Mutations in a nanobody designed against a heavy metal RND transporter

The target is a heavy metal RND transporter from Hyphomicrobiales, possibly a single domain of it: MPVVTLSARRLSFSLAATALLVTAGVARADIKDYELQLVKAEVNSGDTVVAVRIVNKKTGAPVPDAVVFSKRLDMAPDNMASMVAPLEPAPAAEAGVYGFKTNISHPGRWQLSVAAKLQGETGTLQGRFVVKAVP

The starting nanobody, numbered sequentially like the target: QVQLQESGGGLVQAGGSLRLSCAASGRTSGISSMAWFRQTPGKEREFVAAIFSLDGGTLYADSVKGRLTISRGNAKNTVSLQMNVLKPDDTAVYYCAAFEIVSGRPVHYWGQGTQVTVSS

The two are predicted to dock like this:
């Protein structure tokens, strides 16, 4: 108990700026604590699944309850941005993984763009990734 | 239900290298990631690096990017932390952790920790 009190007093110098901001619920307002990652950088052409992972950078934990509200897969990296593939949600292969069934019409480089809202956070988590489609 | 065993800690001079290892045993099938944290006296545990079960994807704290590398070990349910260009600020007890989502909530399992000391 006294050691915790001494830590709190030292944290008061740091917490004087952050403790007034750390009223109930403040920690949930920092979208910068999260990251989107591409799960599979290489997929087969044709019917396949593309996926991203959402993780908490402070804890290393996957985020299983995000809502992906914007998604697009196109061939912009190969200068064919009008070549767009359909994306339908797929069941999660693992907690924190957000997969999409698709049909990739051409081998080459595709760009997967996603935007998500996280429960209890303000702001939007966004990412763009290159996915290589092989024959 | 999950037991974690760290090894590889010790004393090393600044600029040197050290390799930590962690093995998980018990009910490991629900583990979605394994990670390293570190702690200095009087401070909270700090995330260092994680590796994810599905695809081997990794995540690093900004303070260690480019110097520390997490990877899977040779044995099943083993991870390693390669630590290069070590600084005195890297001195800490390093904890292995395993992460599982249980009923929508995160659960961490912790090892006992291994001391890393970087002398100047």
């Amino acid at each position: 108990m006294p050691v915790v009190t001494l830590s709190a007093r030292r944290l008061s110098f740091s917490l004087a700026a952050t403790a007034l901001l750390v009223t109930a619920g403040v920690a949930r307002a920092d979208i910068k604590d999260y990251e989107l990652q591409l799960v599979k950088a290489e997929v087969n052409s044709g019917d396949t699944v593309v996926a991203v992972r959402i993780v908490n950078k402070k804890t290393g934990a996957p985020v299983p309850d995000a809502v992906v509200f914007s998604k697009r897969l196109d061939m912009a990296p190969d200068n064919m941005a009008s070549m767009v593939a359909p994306l339908e949600p797929a069941p999660a292969a693992e907690a924190g993984v957000y997969g999409f069934k698709t049909n990739i019409s051409h081998p080459g480089r595709w760009q997967l763009s996603v935007a998500a809202k996280l429960q209890g956070e303000t702001g939007t988590l966004q990412g763009r990734f290159v996915v290589k489609a092989v024959p | 239900q999950v037991q974690l065993q760290e090894s590889g800690g010790g004393l090393v001079q600044a600029g040197g290298s050290l390799r930590l290892s962690c093995a998980a045993s018990g009910r490991t099938s629900g583990i979605s990631s394994m990670a390293w944290f570190r702690q200095t006296p009087g401070k909270e545990r700090e995330f260092v690096a994680a590796i994810f079960s599905l695809d081997g994807g990794t995540l690093y704290a900004d303070s260690v990017k480019g110097r520390l590398t997490i990877s899977r070990g040779n044995a099943k349910n083993t991870v390693s932390l390669q630590m290069n260009v070590l600084k005195p600020d890297d001195t800490a007890v390093y904890y292995c952790a395993a992460f599982e989502i249980v009923s929508g909530r995160p659960v961490h399992y912790w090892g006992q920790g291994t001391q890393v000391t970087v002398s100047s």

All structures are computed, and every statement about binding comes from a prediction rather than a measurement.

Trial 1 makes S33M + F99L in the binder, which would seem to leave predicted affinity far lower. In the parent, S33 of CDR1 grazes target G60 and P62, and F99 of CDR3 rests on that same proline. The variant has no reliable pose, so its contacts cannot separate the two mutations.

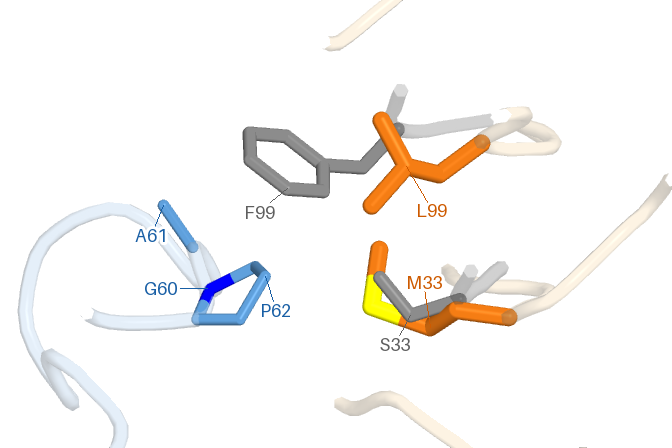
S33M + F99L near target G60, A61 and P62, with old side chains gray, new ones orange and target residues blue. These views use one predicted model apiece and draw its polar contacts as dashes; only those that persist from model to model count as bonds in the text.

In trial 2, the computed outcome of G57E is a large loss of engagement. This CDR2 glycine only brushes target R53. Glutamate might pair with an arginine, but no dependable complex emerges, perhaps because the loop needs glycine's small size or backbone freedom.

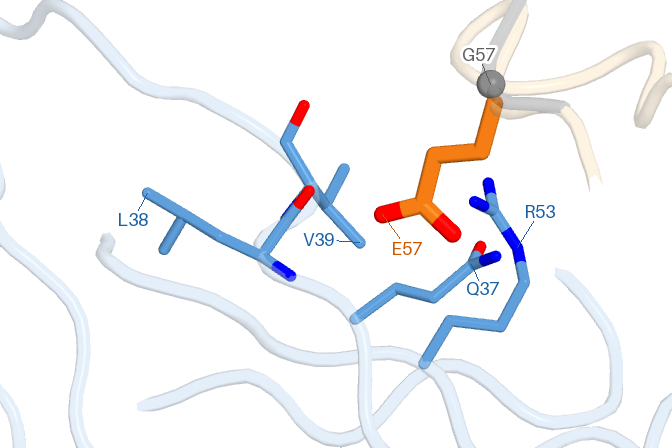
G57E overlaid on the parent's pose, near target Q37, V39 and R53.

Trial 3 introduces S53D + L59F, and the expected effect on affinity is detrimental. Binder S53 lies at the edge of contact with target E94; aspartate forms a backbone hydrogen bond there but brings two negative charges together. Binder F59 keeps the leucine's contacts with target V55 and K57 and adds E35. Repulsion is a plausible cause, although neither mutation is tested alone.

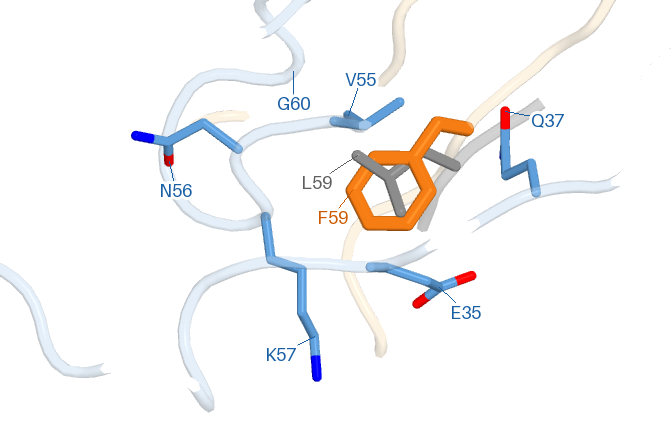
L59F beside target E35, V55 and K57.

Trial 4, I101L + R105Q, appears to raise predicted affinity, and the variant becomes the parent. In CDR3, I101 lies against target A95, whereas leucine also reaches P64, covering more of this nonpolar loop. Neither arginine nor glutamine at binder position 105 makes a lasting contact. The wider packing may explain the gain, but the credit belongs to the pair.

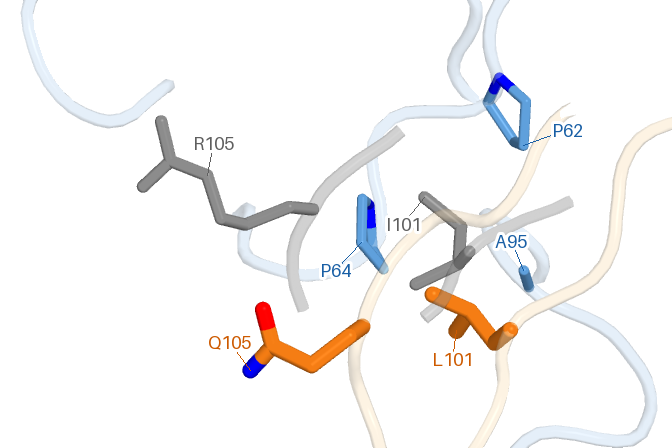
I101L + R105Q, with target P62, P64 and A95.

The modelled outcome of L59G in trial 5 is a severe loss. The binder's leucine covers target V55, K57 and G60, and without it no pose is placed with confidence. Glycine presumably leaves this patch uncovered and may also loosen the binder's backbone.

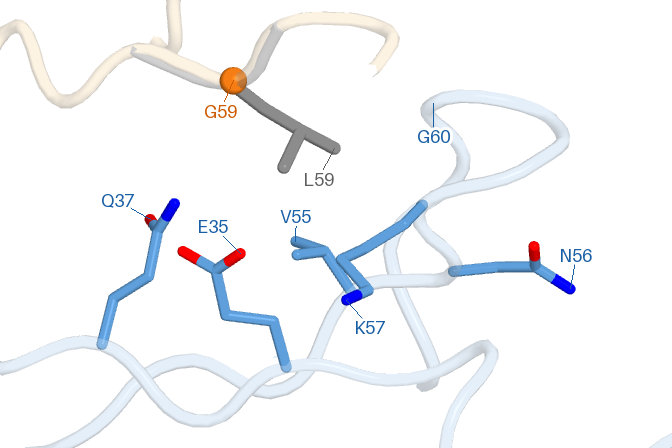
L59G overlaid on the parent's pose, near target V55, K57 and G60.

For S32G, in trial 6, the predicted effect on affinity is unfavorable. The CDR1 serine sits against target E94, which glycine scarcely reaches. Binder L54 picks up target V39, but this apparently does not offset the missing side chain or a more flexible loop.

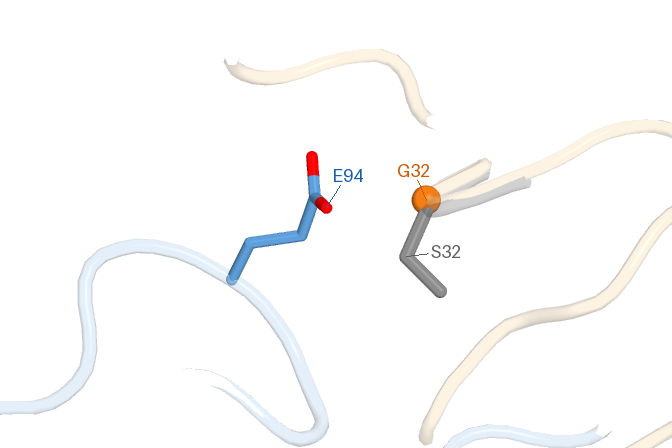
S32G beside target E94, with the parent overlaid on the new pose.

In trial 7, L54I + D55Y would seem to lower computed affinity sharply. Binder I54 retains the leucine's contacts with target A93 and E94 but loses V97. Binder Y55 keeps target V39, spreads over A92, E94 and V97, and hydrogen-bonds to the A93 backbone, but gives up the aspartate's salt bridge to target R53. Binder G56 gains a backbone hydrogen bond to that arginine, while S32 leaves target E94. The new contacts may be worth less than the charge pair, though the two mutations are confounded.

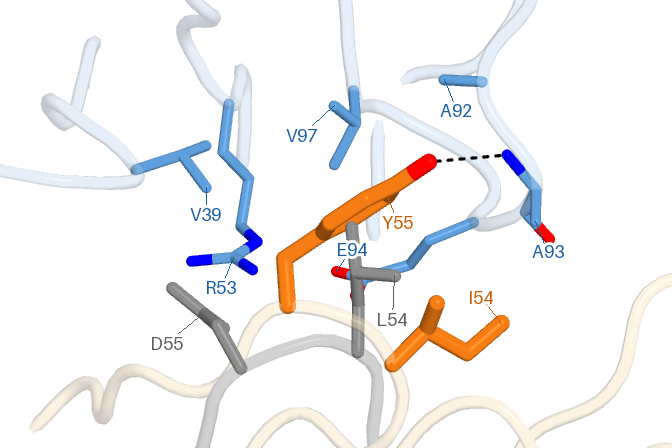
L54I + D55Y among target V39, R53, A93, E94 and V97, with the parent overlaid on the new pose.

The predicted outcome of F99I in trial 8 is an improvement, and it is carried forward. The binder's phenylalanine rests on target P62, whereas isoleucine settles against G60 and A61. Binder S32 and F52 now meet that proline, and S33 hydrogen-bonds to the target G60 backbone, while contacts with target E94, T59 and A93 are lost by binder S32, F47 and L54, respectively. A compact, beta-branched side chain probably lets this target loop sit closer.

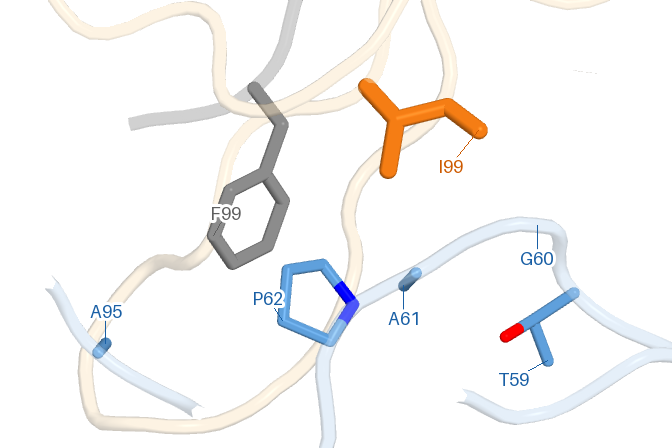
F99I against target G60, A61 and P62.

Trial 9 combines F52Y + L101V, with a beneficial effect on expected affinity, and supplies the new parent. Tyrosine in CDR2 keeps the ring's packing on target R53 and V55, releases P62 and adds a hydrogen bond to the G60 backbone. Binder V101 covers target P64 and A95, where leucine in this parent covers P62 and P64. The three contacts lost in trial 8 return, while binder S32 leaves target P62, S33 loses its hydrogen bond and F47 leaves target K57. The tyrosine hydroxyl may anchor the loop, but its contribution is not isolated.

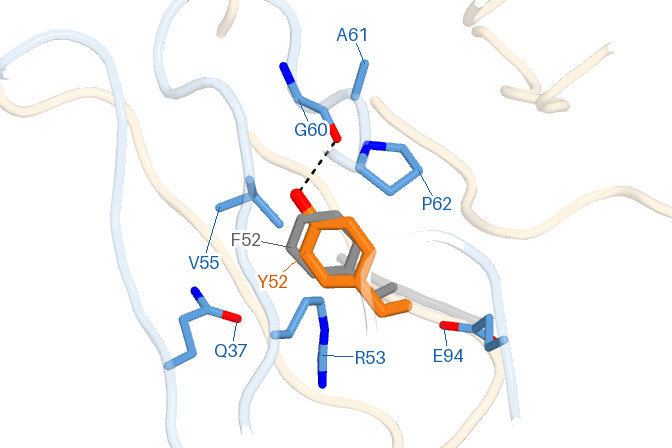
F52Y with target R53, V55, G60 and P62.

Trial 10, Y52F + D55N, appears to leave predicted affinity much lower, with no trustworthy pose. The binder loses both the hydroxyl that bonds to target G60 and the charge that pairs with target R53. Earlier parents dock well with F52, so suspicion falls on the neutralized aspartate, without proof.

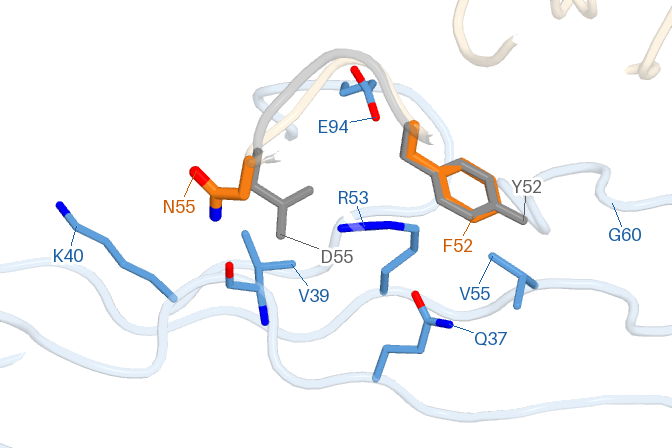
Y52F + D55N overlaid on the parent's pose, near target V39, R53, V55 and G60.

In trial 11, the computed outcome of Y52M is a steep loss. Methionine still lies on target R53 and V55 but cannot replace the hydrogen bond to G60. The binder shifts, with S32 moving from target E94 to P62, F47 moving from target T59 to K57, L54 leaving target A93, and S33 bonding to the target G60 backbone. Since phenylalanine also lacks the hydroxyl, the flat, rigid ring probably matters as well.

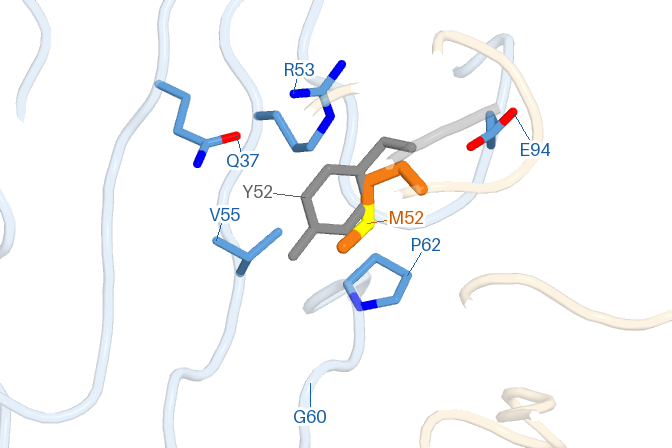
Y52M with target R53, V55 and G60.

For Y52W, in trial 12, the modelled effect on affinity is strongly detrimental. Tryptophan contacts target R53, V55 and G60, and hydrogen-bonds to Q37 instead of the G60 backbone. Binder S32 loses target E94, and L54 loses both its backbone bond to that residue and its packing on target V97. The larger ring seems to push neighboring contacts apart.

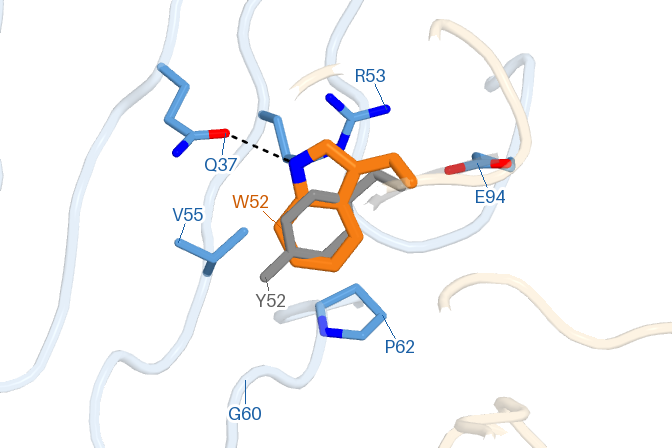
Y52W with target Q37, R53, V55 and G60.

Trial 13, Y52R + L54Y, would seem to reduce predicted affinity greatly, and yields no credible complex. Arginine would put a positive charge beside target R53, and tyrosine may be too bulky for the leucine's place among target A93, E94 and V97. Either could be responsible.

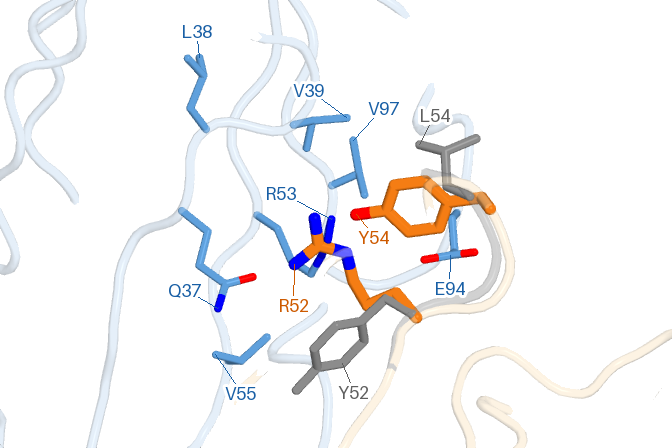
Y52R + L54Y overlaid on the parent's pose, near target R53, V55, E94 and V97.

The expected outcome of Y52P in trial 14 is a major loss, again without a reliable pose. Proline has neither the aromatic face for target R53 and V55 nor the hydroxyl for G60, and it may distort CDR2.

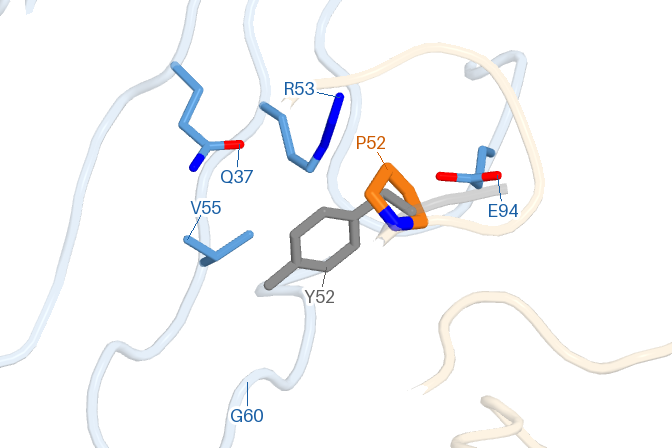
Y52P overlaid on the parent's pose, near target R53, V55 and G60.

Trial 15 makes L59Q + I99M, and the predicted effect on affinity is heavily unfavorable. Glutamine keeps the leucine's contacts with target V55 and K57 and adds a hydrogen bond to Q37, while methionine moves from target G60 and A61 to A61 and P62. The pose shifts, and binder S53 gains a backbone bond to target E94. However, binder F37 and H108 lose target T59, and P106 loses target A61. A looser hold on this loop may explain the result, with either mutation to blame.

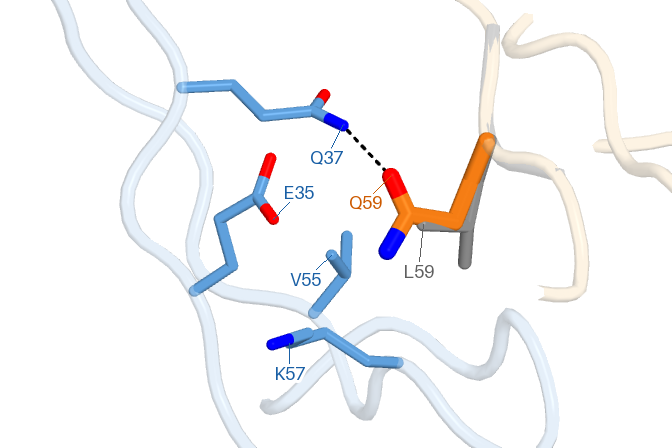
L59Q near target Q37, V55 and K57, with the parent overlaid on the new pose.

The best design is that of trial 9, which carries F52Y + F99I + I101V + R105Q. Its interface is modelled with confidence, and it is predicted to bind far better than the start.

Its sequence: QVQLQESGGGLVQAGGSLRLSCAASGRTSGISSMAWFRQTPGKEREFVAAIYSLDGGTLYADSVKGRLTISRGNAKNTVSLQMNVLKPDDTAVYYCAAIEVVSGQPVHYWGQGTQVTVSS

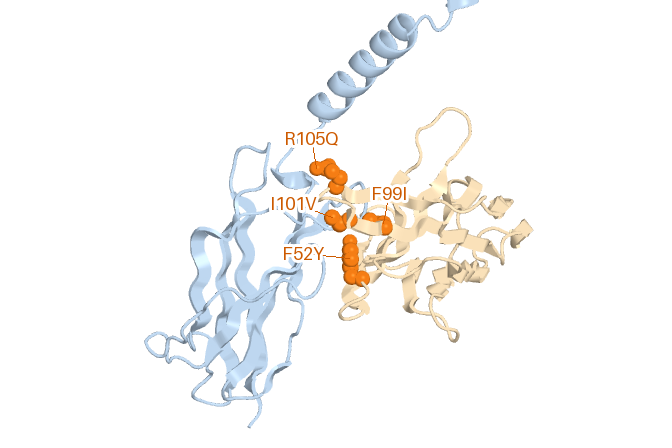
The final complex, with the target pale blue, the binder pale orange and side chains that differ from the start as orange spheres.

The predictions favor a binder that holds the target's T59 to P64 loop, its strands at R53 and V55, and its A93 to A95 loop together. In CDR2, they favor Y52 lying on target R53 and V55 and bonding to the G60 backbone, an acidic D55 paired with target R53, and leucines at binder positions 54 and 59 covering nonpolar patches. In CDR3, they favor compact aliphatic side chains, with I99 against target G60 and A61 and V101 against target P64 and A95, although valine is tested only alongside Y52. Binder F37, F47, T58, P106 and H108 complete the interface but are never varied.

The predictions disfavor methionine, tryptophan or proline at binder position 52, glycine at 32 or 59, and glutamate at 57. On the weaker evidence of paired mutations, they also disfavor removing the charge of binder D55, placing like charges beside target R53 or E94, and trading close packing for extra hydrogen bonds.